# Tuning an antibody against a VapC toxin

The starting design was an antibody Fv, modelled with loops from both its heavy chain (HC) and its light chain (LC) resting against a bacterial VapC family toxin of a type II toxin-antitoxin system.

Target sequence: MKPVVVVDASVAIKWFVSESPDDGDTEEALDLLRAYRDDRLEFYQPPIWRAEVLAVLSRIVPDKVEQHTWKLLAFDYNEASGSALYLRAVQLSIQLGHHLFDTIYHASALSHPSATLITADEKFRIKAESLGRVLSLKRWREIYS

Starting Fv: VH: QVQLQESGAELVRPGASVKLSCKASGYTFTLFWMNWVKQRPGQGLEWIGNIEPLGGDTNYNQKFKDKATLTVDKSSNTAYIQLSSPTSEDSAVYYCTRDNGYIDYWGQGTTLTVSA VL: DIQLTQSPALMSASPGEKVTMTCSASSSVVAVYWYQQKPRSSPKPWIYLTKDLASGVPARFSGSGSGTSYSLTISSMEAEDAATYYCQQQFSLPFTFGGGTKLELK

Predicted structure:
Amino acid sequence: MKPVVVVDASVAIKWFVSESPDDGDTEEALDLLRAYRDDRLEFYQPPIWRAEVLAVLSRIVPDKVEQHTWKLLAFDYNEASGSALYLRAVQLSIQLGHHLFDTIYHASALSHPSATLITADEKFRIKAESLGRVLSLKRWREIYS
Amino acid sequence: QVQLQESGAELVRPGASVKLSCKASGYTFTLFWMNWVKQRPGQGLEWIGNIEPLGGDTNYNQKFKDKATLTVDKSSNTAYIQLSSPTSEDSAVYYCTRDNGYIDYWGQGTTLTVSA
Amino acid sequence: DIQLTQSPALMSASPGEKVTMTCSASSSVVAVYWYQQKPRSSPKPWIYLTKDLASGVPARFSGSGSGTSYSLTISSMEAEDAATYYCQQQFSLPFTFGGGTKLELK
């Protein structure tokens, strides 16, 4: 019933770290979080998602990372899993020439019958575009409105 | 380039199980879901189901759950649909399709005729 | 199941005429996809994500809509545009198609 999205660390970081009012993608990321909270979409995430987000936050905002950990632990989502997820992530890493820690998010979307990866990483999005199931954070509100 | 080559037309009698094939080439078979779509003469398109070719996961339209069985053979890059206990209602063109977040390639279709 | 209702089922247009056909969903979808099918041929991808033209699709085609209401528009009919057009959704299982709009050259 609800749309299913995969959210990578490039998007999730924007939920926790304030940027200047002129940063274009922060509002798009917050609206995505609101859509999840309002039960208008579901998250489908690889196992390493929380760890990757917290690794970044530990470097950027070490004094706040404990409270952010509790917030991330509170998310209720379905988890991509199994050997097929990793084999697909490896296939994508080789085919796109891109490291596995990013391709596992795309693999999660491709493993689901209808999920789309939402990413703020434009370099990765451009590489992955021809394989589908990936959308820029800039376009998500336009498409999911 | 990307090709989905479906098996040739089939004429079967009612009740005789039939298996249609779709051989993929020109891309990495295991990266994309494969859909099957039915089109009866003079009618629209009906989604039967799909299969994830690396792990073998399937989803079926409930209408076809007891009619169709989707499988793949990864070593030959071939997807299959098996239709059990066919009736005249199963006479149609069957398409295999590649899923790229939308259907980006269609096979040429296999015509199945179930004789009365 | 999300039902997609296309309207009209059959229409005709003269060369140069503007054409608009609609696709109505029984409940909200994220986007729709459009496929063109000519007789004795497989459908072809035509418009994806409501408004993005597939490769090779002429610029006279456009798509619009949101929620439950979507449309495909041809700004100026050409003879080669005569075909059946199907809308489709694949954001909710089962995936579903509209019944089609058959567009004929007048």

Numbering runs sequentially along each chain. Antibody residues carry HC or LC, and all others belong to the target.

The HC lay along the helix bearing Arg88, Gln91 and Gln95, and reached over to the stretches from Leu110 to Pro113 and from Ser130 to Arg133. The LC covered the target's C-terminal end, from Arg139 to Tyr144, and nearby Pro3.

Each step was made on the best design so far, the incumbent, and compared with it. Every structure and effect described here was computed, and none has been confirmed by experiment.

## Charged pairs and the heavy-chain loops

The first swap, LC D52W, was predicted to bind far more weakly. In CDR-L2, LC Asp52 had formed a salt bridge with Arg139. Tryptophan removed that charge and added a bulky ring, either of which could have hurt, but the variant could not be placed reliably enough to read its contacts.

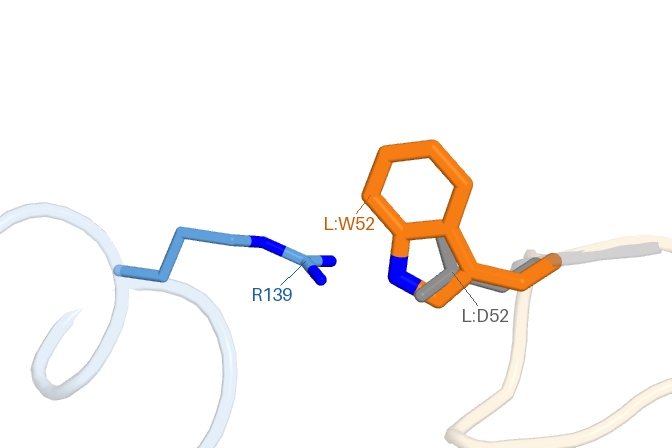
LC D52W overlaid on the earlier design's pose near Arg139, with the old side chain in gray, the new one in orange and target residues in blue. Throughout, dashed lines are the polar contacts of just the one model drawn; the description keeps to bonds found in a majority of the models.

HC E52D, in CDR-H2, was computed to be favorable and became the incumbent. Aspartate kept the salt bridge that glutamate had made with Arg88, although a backbone hydrogen bond between HC Leu31 and that arginine dropped out. The shorter acid may hold the same charge pair with less flexibility to give up.

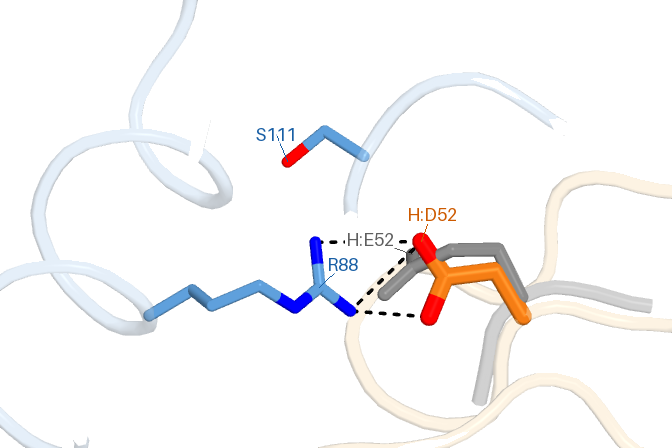
HC E52D beside Arg88 and Ser111.

Next came HC N100G in CDR-H3, which was predicted to bind more tightly and was carried forward. HC Asn100 had hydrogen-bonded to the backbone of Ser130 and Gly132 and rested against Leu131, whereas glycine only grazed Leu131, Gly132 and Arg133. Losing contacts does not explain a gain, but perhaps the loop settled more easily without a side chain here.

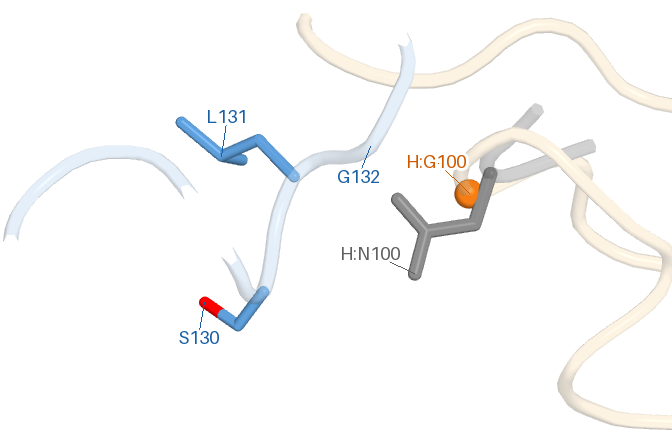
HC N100G with Ser130, Leu131 and Gly132.

LC K51H left predicted binding about the same, so the incumbent stayed. LC Lys51 had lain against Glu142 and formed a salt bridge with it, while the shorter, usually neutral histidine scarcely reached it. That bridge apparently contributed little, as often happens when charges can be satisfied by water instead.

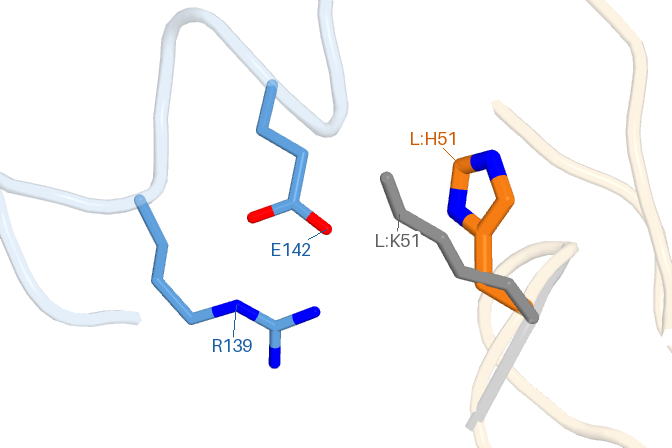
LC K51H near Arg139 and Glu142.

With HC F32L in CDR-H1, the design was predicted to bind more tightly, giving a new incumbent. Phenylalanine had packed against Leu131, and leucine kept that contact while also reaching Leu110. A branched aliphatic side chain probably nests between these target leucines better than a flat ring does.

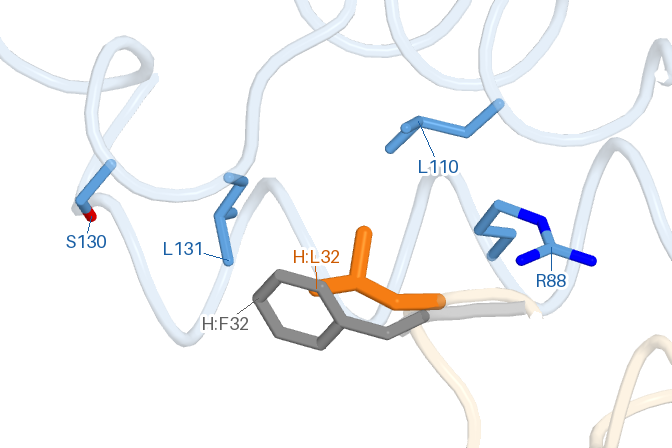
HC F32L among Arg88, Leu110, Ser130 and Leu131.

The double swap HC D52E/D99E was computed to be strongly unfavorable and was set aside. Both salt bridges survived, from HC Glu52 to Arg88 and from HC Glu99 to Arg133, and HC Glu52 also leaned against its arginine. The contacts therefore offered no clear cause. Aspartate had already beaten glutamate at HC 52, so that reversal probably contributed, but the share belonging to HC D99E was not isolated.

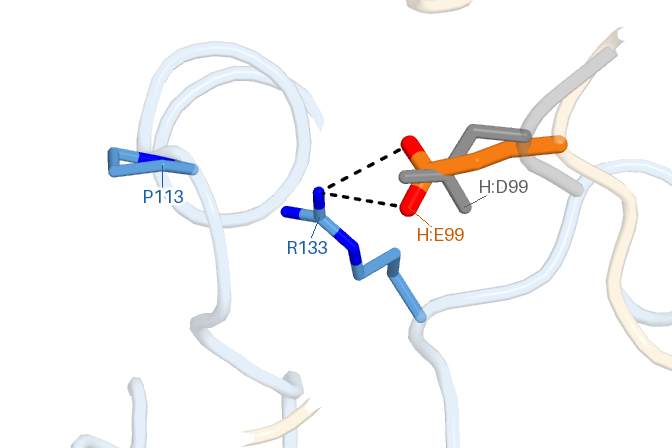
HC D99E with Pro113 and Arg133.

## Hydrophobic contacts and their neighbours

LC L49P was predicted to bind more weakly. Proline touched Ile143 just as leucine had, and HC Trp33 picked up contact with His112, but nearby LC Lys51 lost both its packing and its salt bridge with Glu142. Since histidine had given up that bridge at no evident cost, the likelier problem was proline's rigid backbone reshaping CDR-L2.

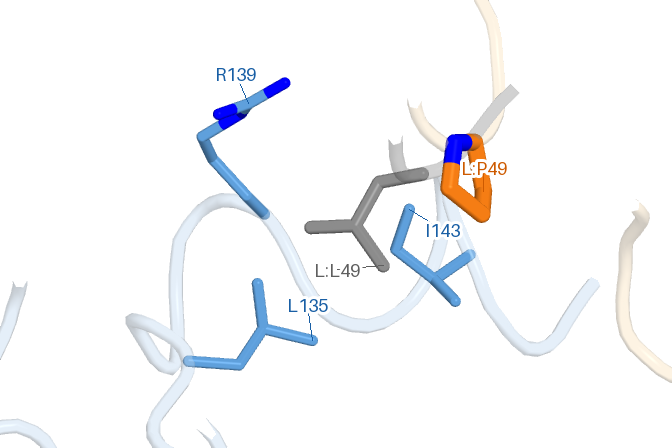
LC L49P near Leu135, Arg139 and Ile143.

The step to HC W33H was computed to be roughly neutral and was not kept. Tryptophan had donated a hydrogen bond to the backbone of Leu110. Histidine preserved it and also nestled against Ser111. Both rings can offer an NH group, which suggests that the donor mattered more than ring size.

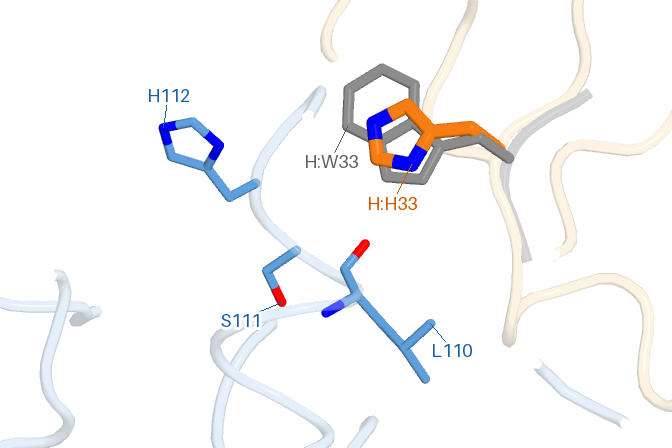
HC W33H with Leu110, Ser111 and His112.

Predicted binding became far weaker with HC L31D. In the incumbent, HC Leu31 packed against Gln91, Leu92 and Leu131, and its backbone was again hydrogen-bonded to Arg88. The aspartate variant yielded no trustworthy arrangement of the complex. A plausible reason is the cost of stripping water from a charge to seat it against target leucines, even with an arginine close by.

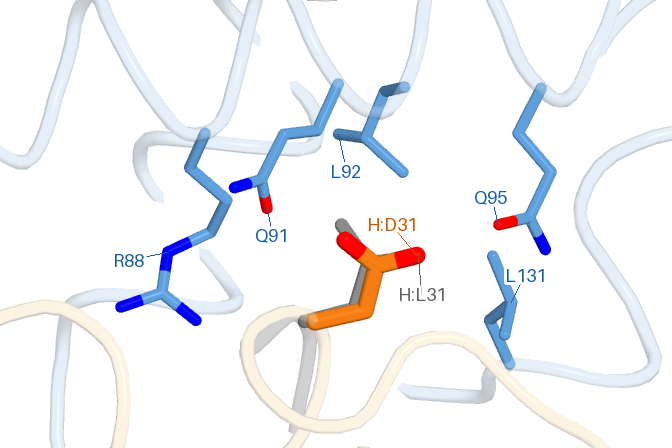
HC L31D overlaid on the earlier design's pose, with Arg88, Gln91, Leu92, Gln95 and Leu131.

One position along, HC L32V was computed to be unfavorable. Where leucine had engaged Leu110 and Leu131, valine merely brushed Arg88 and Leu131. Taken with the phenylalanine result, this pointed to a site that selects for shape: valine seemed too short, and the aromatic ring less well fitted than leucine.

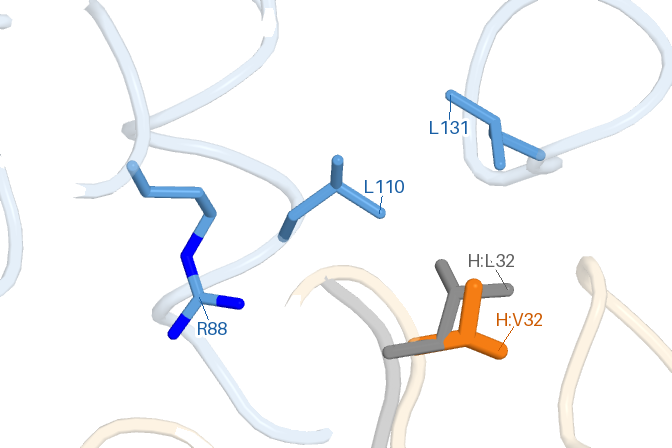
HC L32V among Arg88, Leu110 and Leu131.

LC D52M was predicted to bind more weakly than the incumbent. Methionine lay against Arg139 in place of aspartate's salt bridge, and elsewhere LC Ser92 gained contact with Met1. Both uncharged replacements tried at LC 52 had lost ground, which suggests that Arg139 prefers an acidic partner to a hydrophobic one.

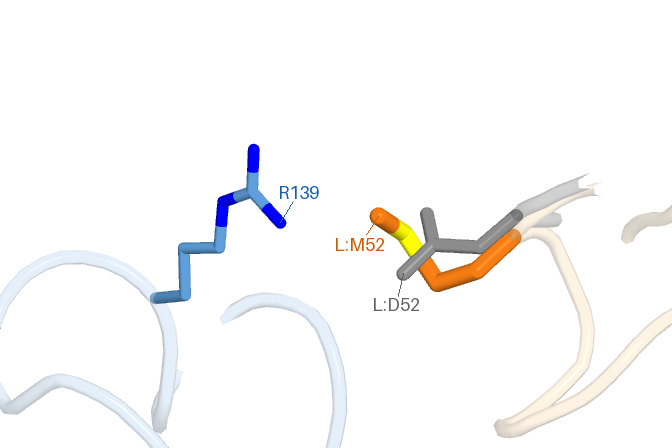
LC D52M beside Arg139.

The swap HC G100W was computed to be highly unfavorable. Tryptophan pressed against Leu131 and Gly132, where glycine had made only glancing contact. Glycine had now outperformed both asparagine and tryptophan, although each touched the target more. CDR-H3 may have little room here, or may need a backbone conformation that comes most easily to glycine.

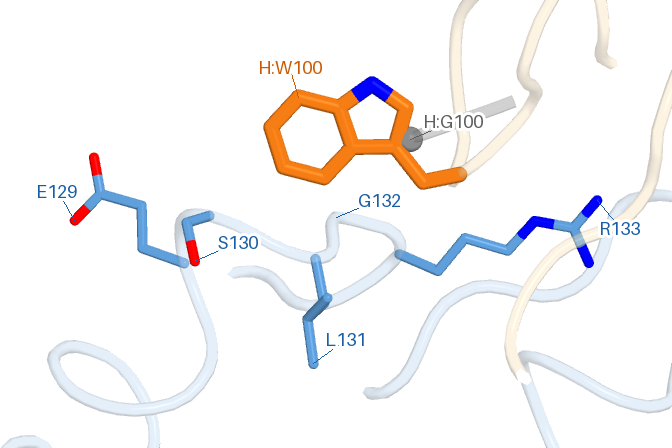
HC G100W along Glu129, Ser130, Leu131, Gly132 and Arg133.

## CDR-L3 and CDR-H2 at the rim

LC L93V made no appreciable difference to predicted binding, and the incumbent held. Leucine had rested on Pro113, which the shorter valine hardly reached, while LC Phe91 gained contact with Met1. Either the Pro113 contact was worth little or the new one made up for it.

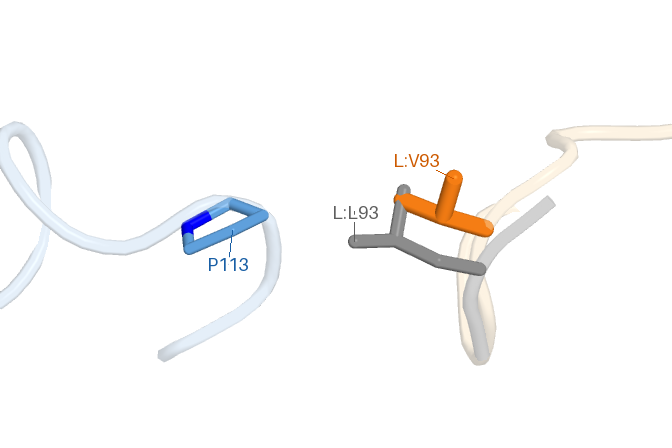
LC L93V beside Pro113.

Together, HC G55S/LC S92F were predicted to bind more tightly, and both entered the incumbent. HC Gly55 had made no consistent contact, and serine just skimmed Ala84. LC Ser92 had only grazed Met1, whereas phenylalanine spread across Met1, Lys2 and Pro3. HC Trp33 also gained packing on His112, as did LC Phe95 on Ser114. An aromatic ring covering the largely nonpolar N-terminal surface is an appealing explanation, but neither swap was tested alone.

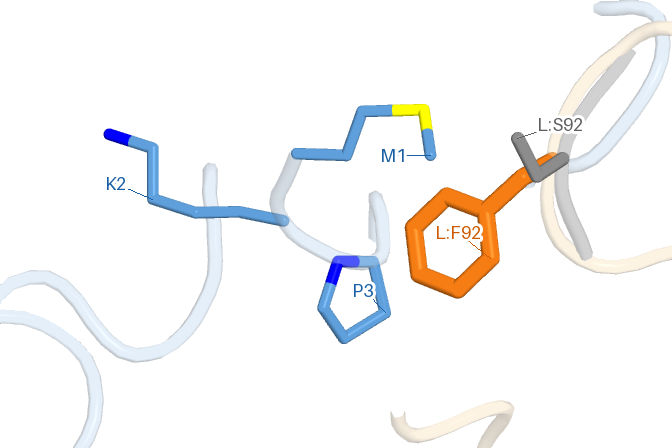
LC S92F with Met1, Lys2 and Pro3.

HC N50Y was computed to be unfavorable. Asparagine had no lasting hold on the target, while tyrosine packed against Pro113 and hydrogen-bonded to its backbone. In exchange, CDR-H1 lost packing between HC Leu31 and Gln91, HC Leu32 and Leu131, and HC Trp33 and His112. The large ring seems to have made room for itself by disturbing a more valuable part of the interface.

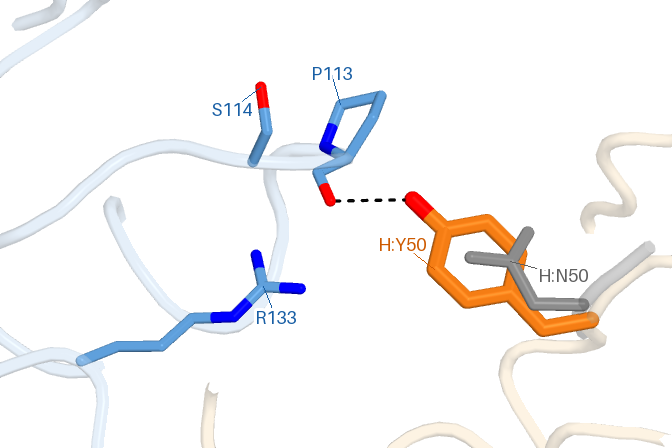
HC N50Y near Pro113, Ser114 and Arg133.

For HC S55Y, the prediction was weaker binding. Tyrosine went beyond serine's light touch on Ala84, packing against Ser83 and Ala84 and hydrogen-bonding to Ser83. Its neighbour HC Leu54, however, lost contact with Leu87. The new interactions may not have repaid the loss of that hydrophobic pairing.

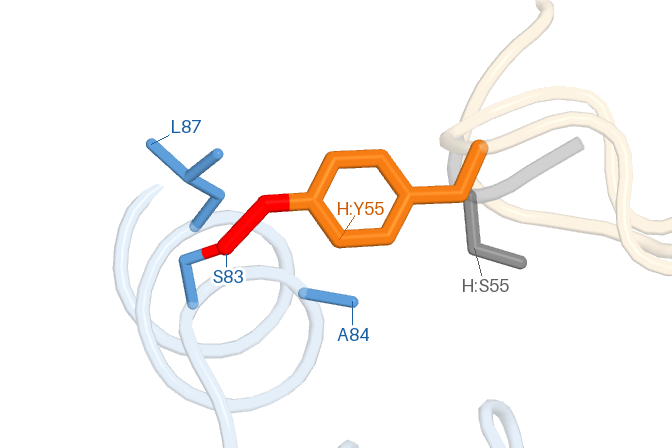
HC S55Y with Ser83, Ala84 and Leu87.

## What the target asks of a binder

The best design overall carried HC F32L/E52D/G55S/N100G and LC S92F. It was predicted to bind far more tightly than the start, with a confidently modelled interface.

Final Fv: VH: QVQLQESGAELVRPGASVKLSCKASGYTFTLLWMNWVKQRPGQGLEWIGNIDPLSGDTNYNQKFKDKATLTVDKSSNTAYIQLSSPTSEDSAVYYCTRDGGYIDYWGQGTTLTVSA VL: DIQLTQSPALMSASPGEKVTMTCSASSSVVAVYWYQQKPRSSPKPWIYLTKDLASGVPARFSGSGSGTSYSLTISSMEAEDAATYYCQQQFFLPFTFGGGTKLELK

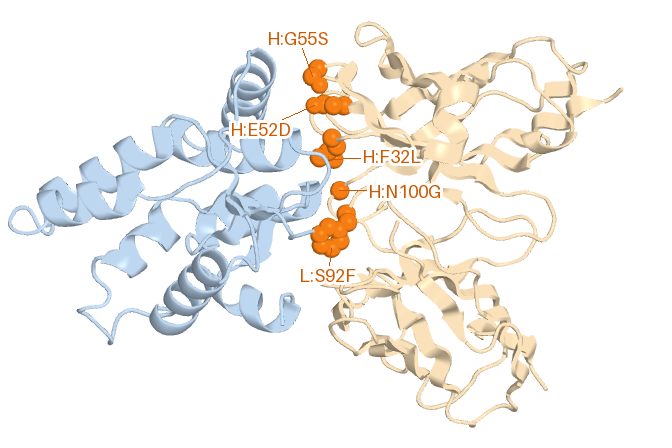
The whole final complex, with the target in pale blue, the antibody in pale orange and side chains that differ from the start as orange spheres.

The predictions favor a hydrophobic centre in CDR-H1, with HC Leu31 against Leu92 and Leu131, and HC Leu32 between Leu110 and Leu131. Beside them, either tryptophan or histidine at HC 33 can donate a hydrogen bond to the Leu110 backbone. HC Thr28, HC Thr30, HC Leu54 and LC Val30 also held the target, but were never varied.

Around that centre, the predictions favor aspartates facing the target's arginines: HC Asp52 at Arg88, LC Asp52 at Arg139 and, less certainly, HC Asp99 at Arg133. They also favor glycine at HC 100 and, as a pair, serine at HC 55 with phenylalanine at LC 92 over the target's N-terminus. LC 51 and LC 93 each tolerated the substitution tried.

The computed results argue against an acid at HC 31, valine at HC 32, proline at LC 49 and hydrophobic replacements at LC 52. They also discourage large aromatics at HC 50, HC 55 and HC 100, where each added contacts of its own yet weakened predicted binding.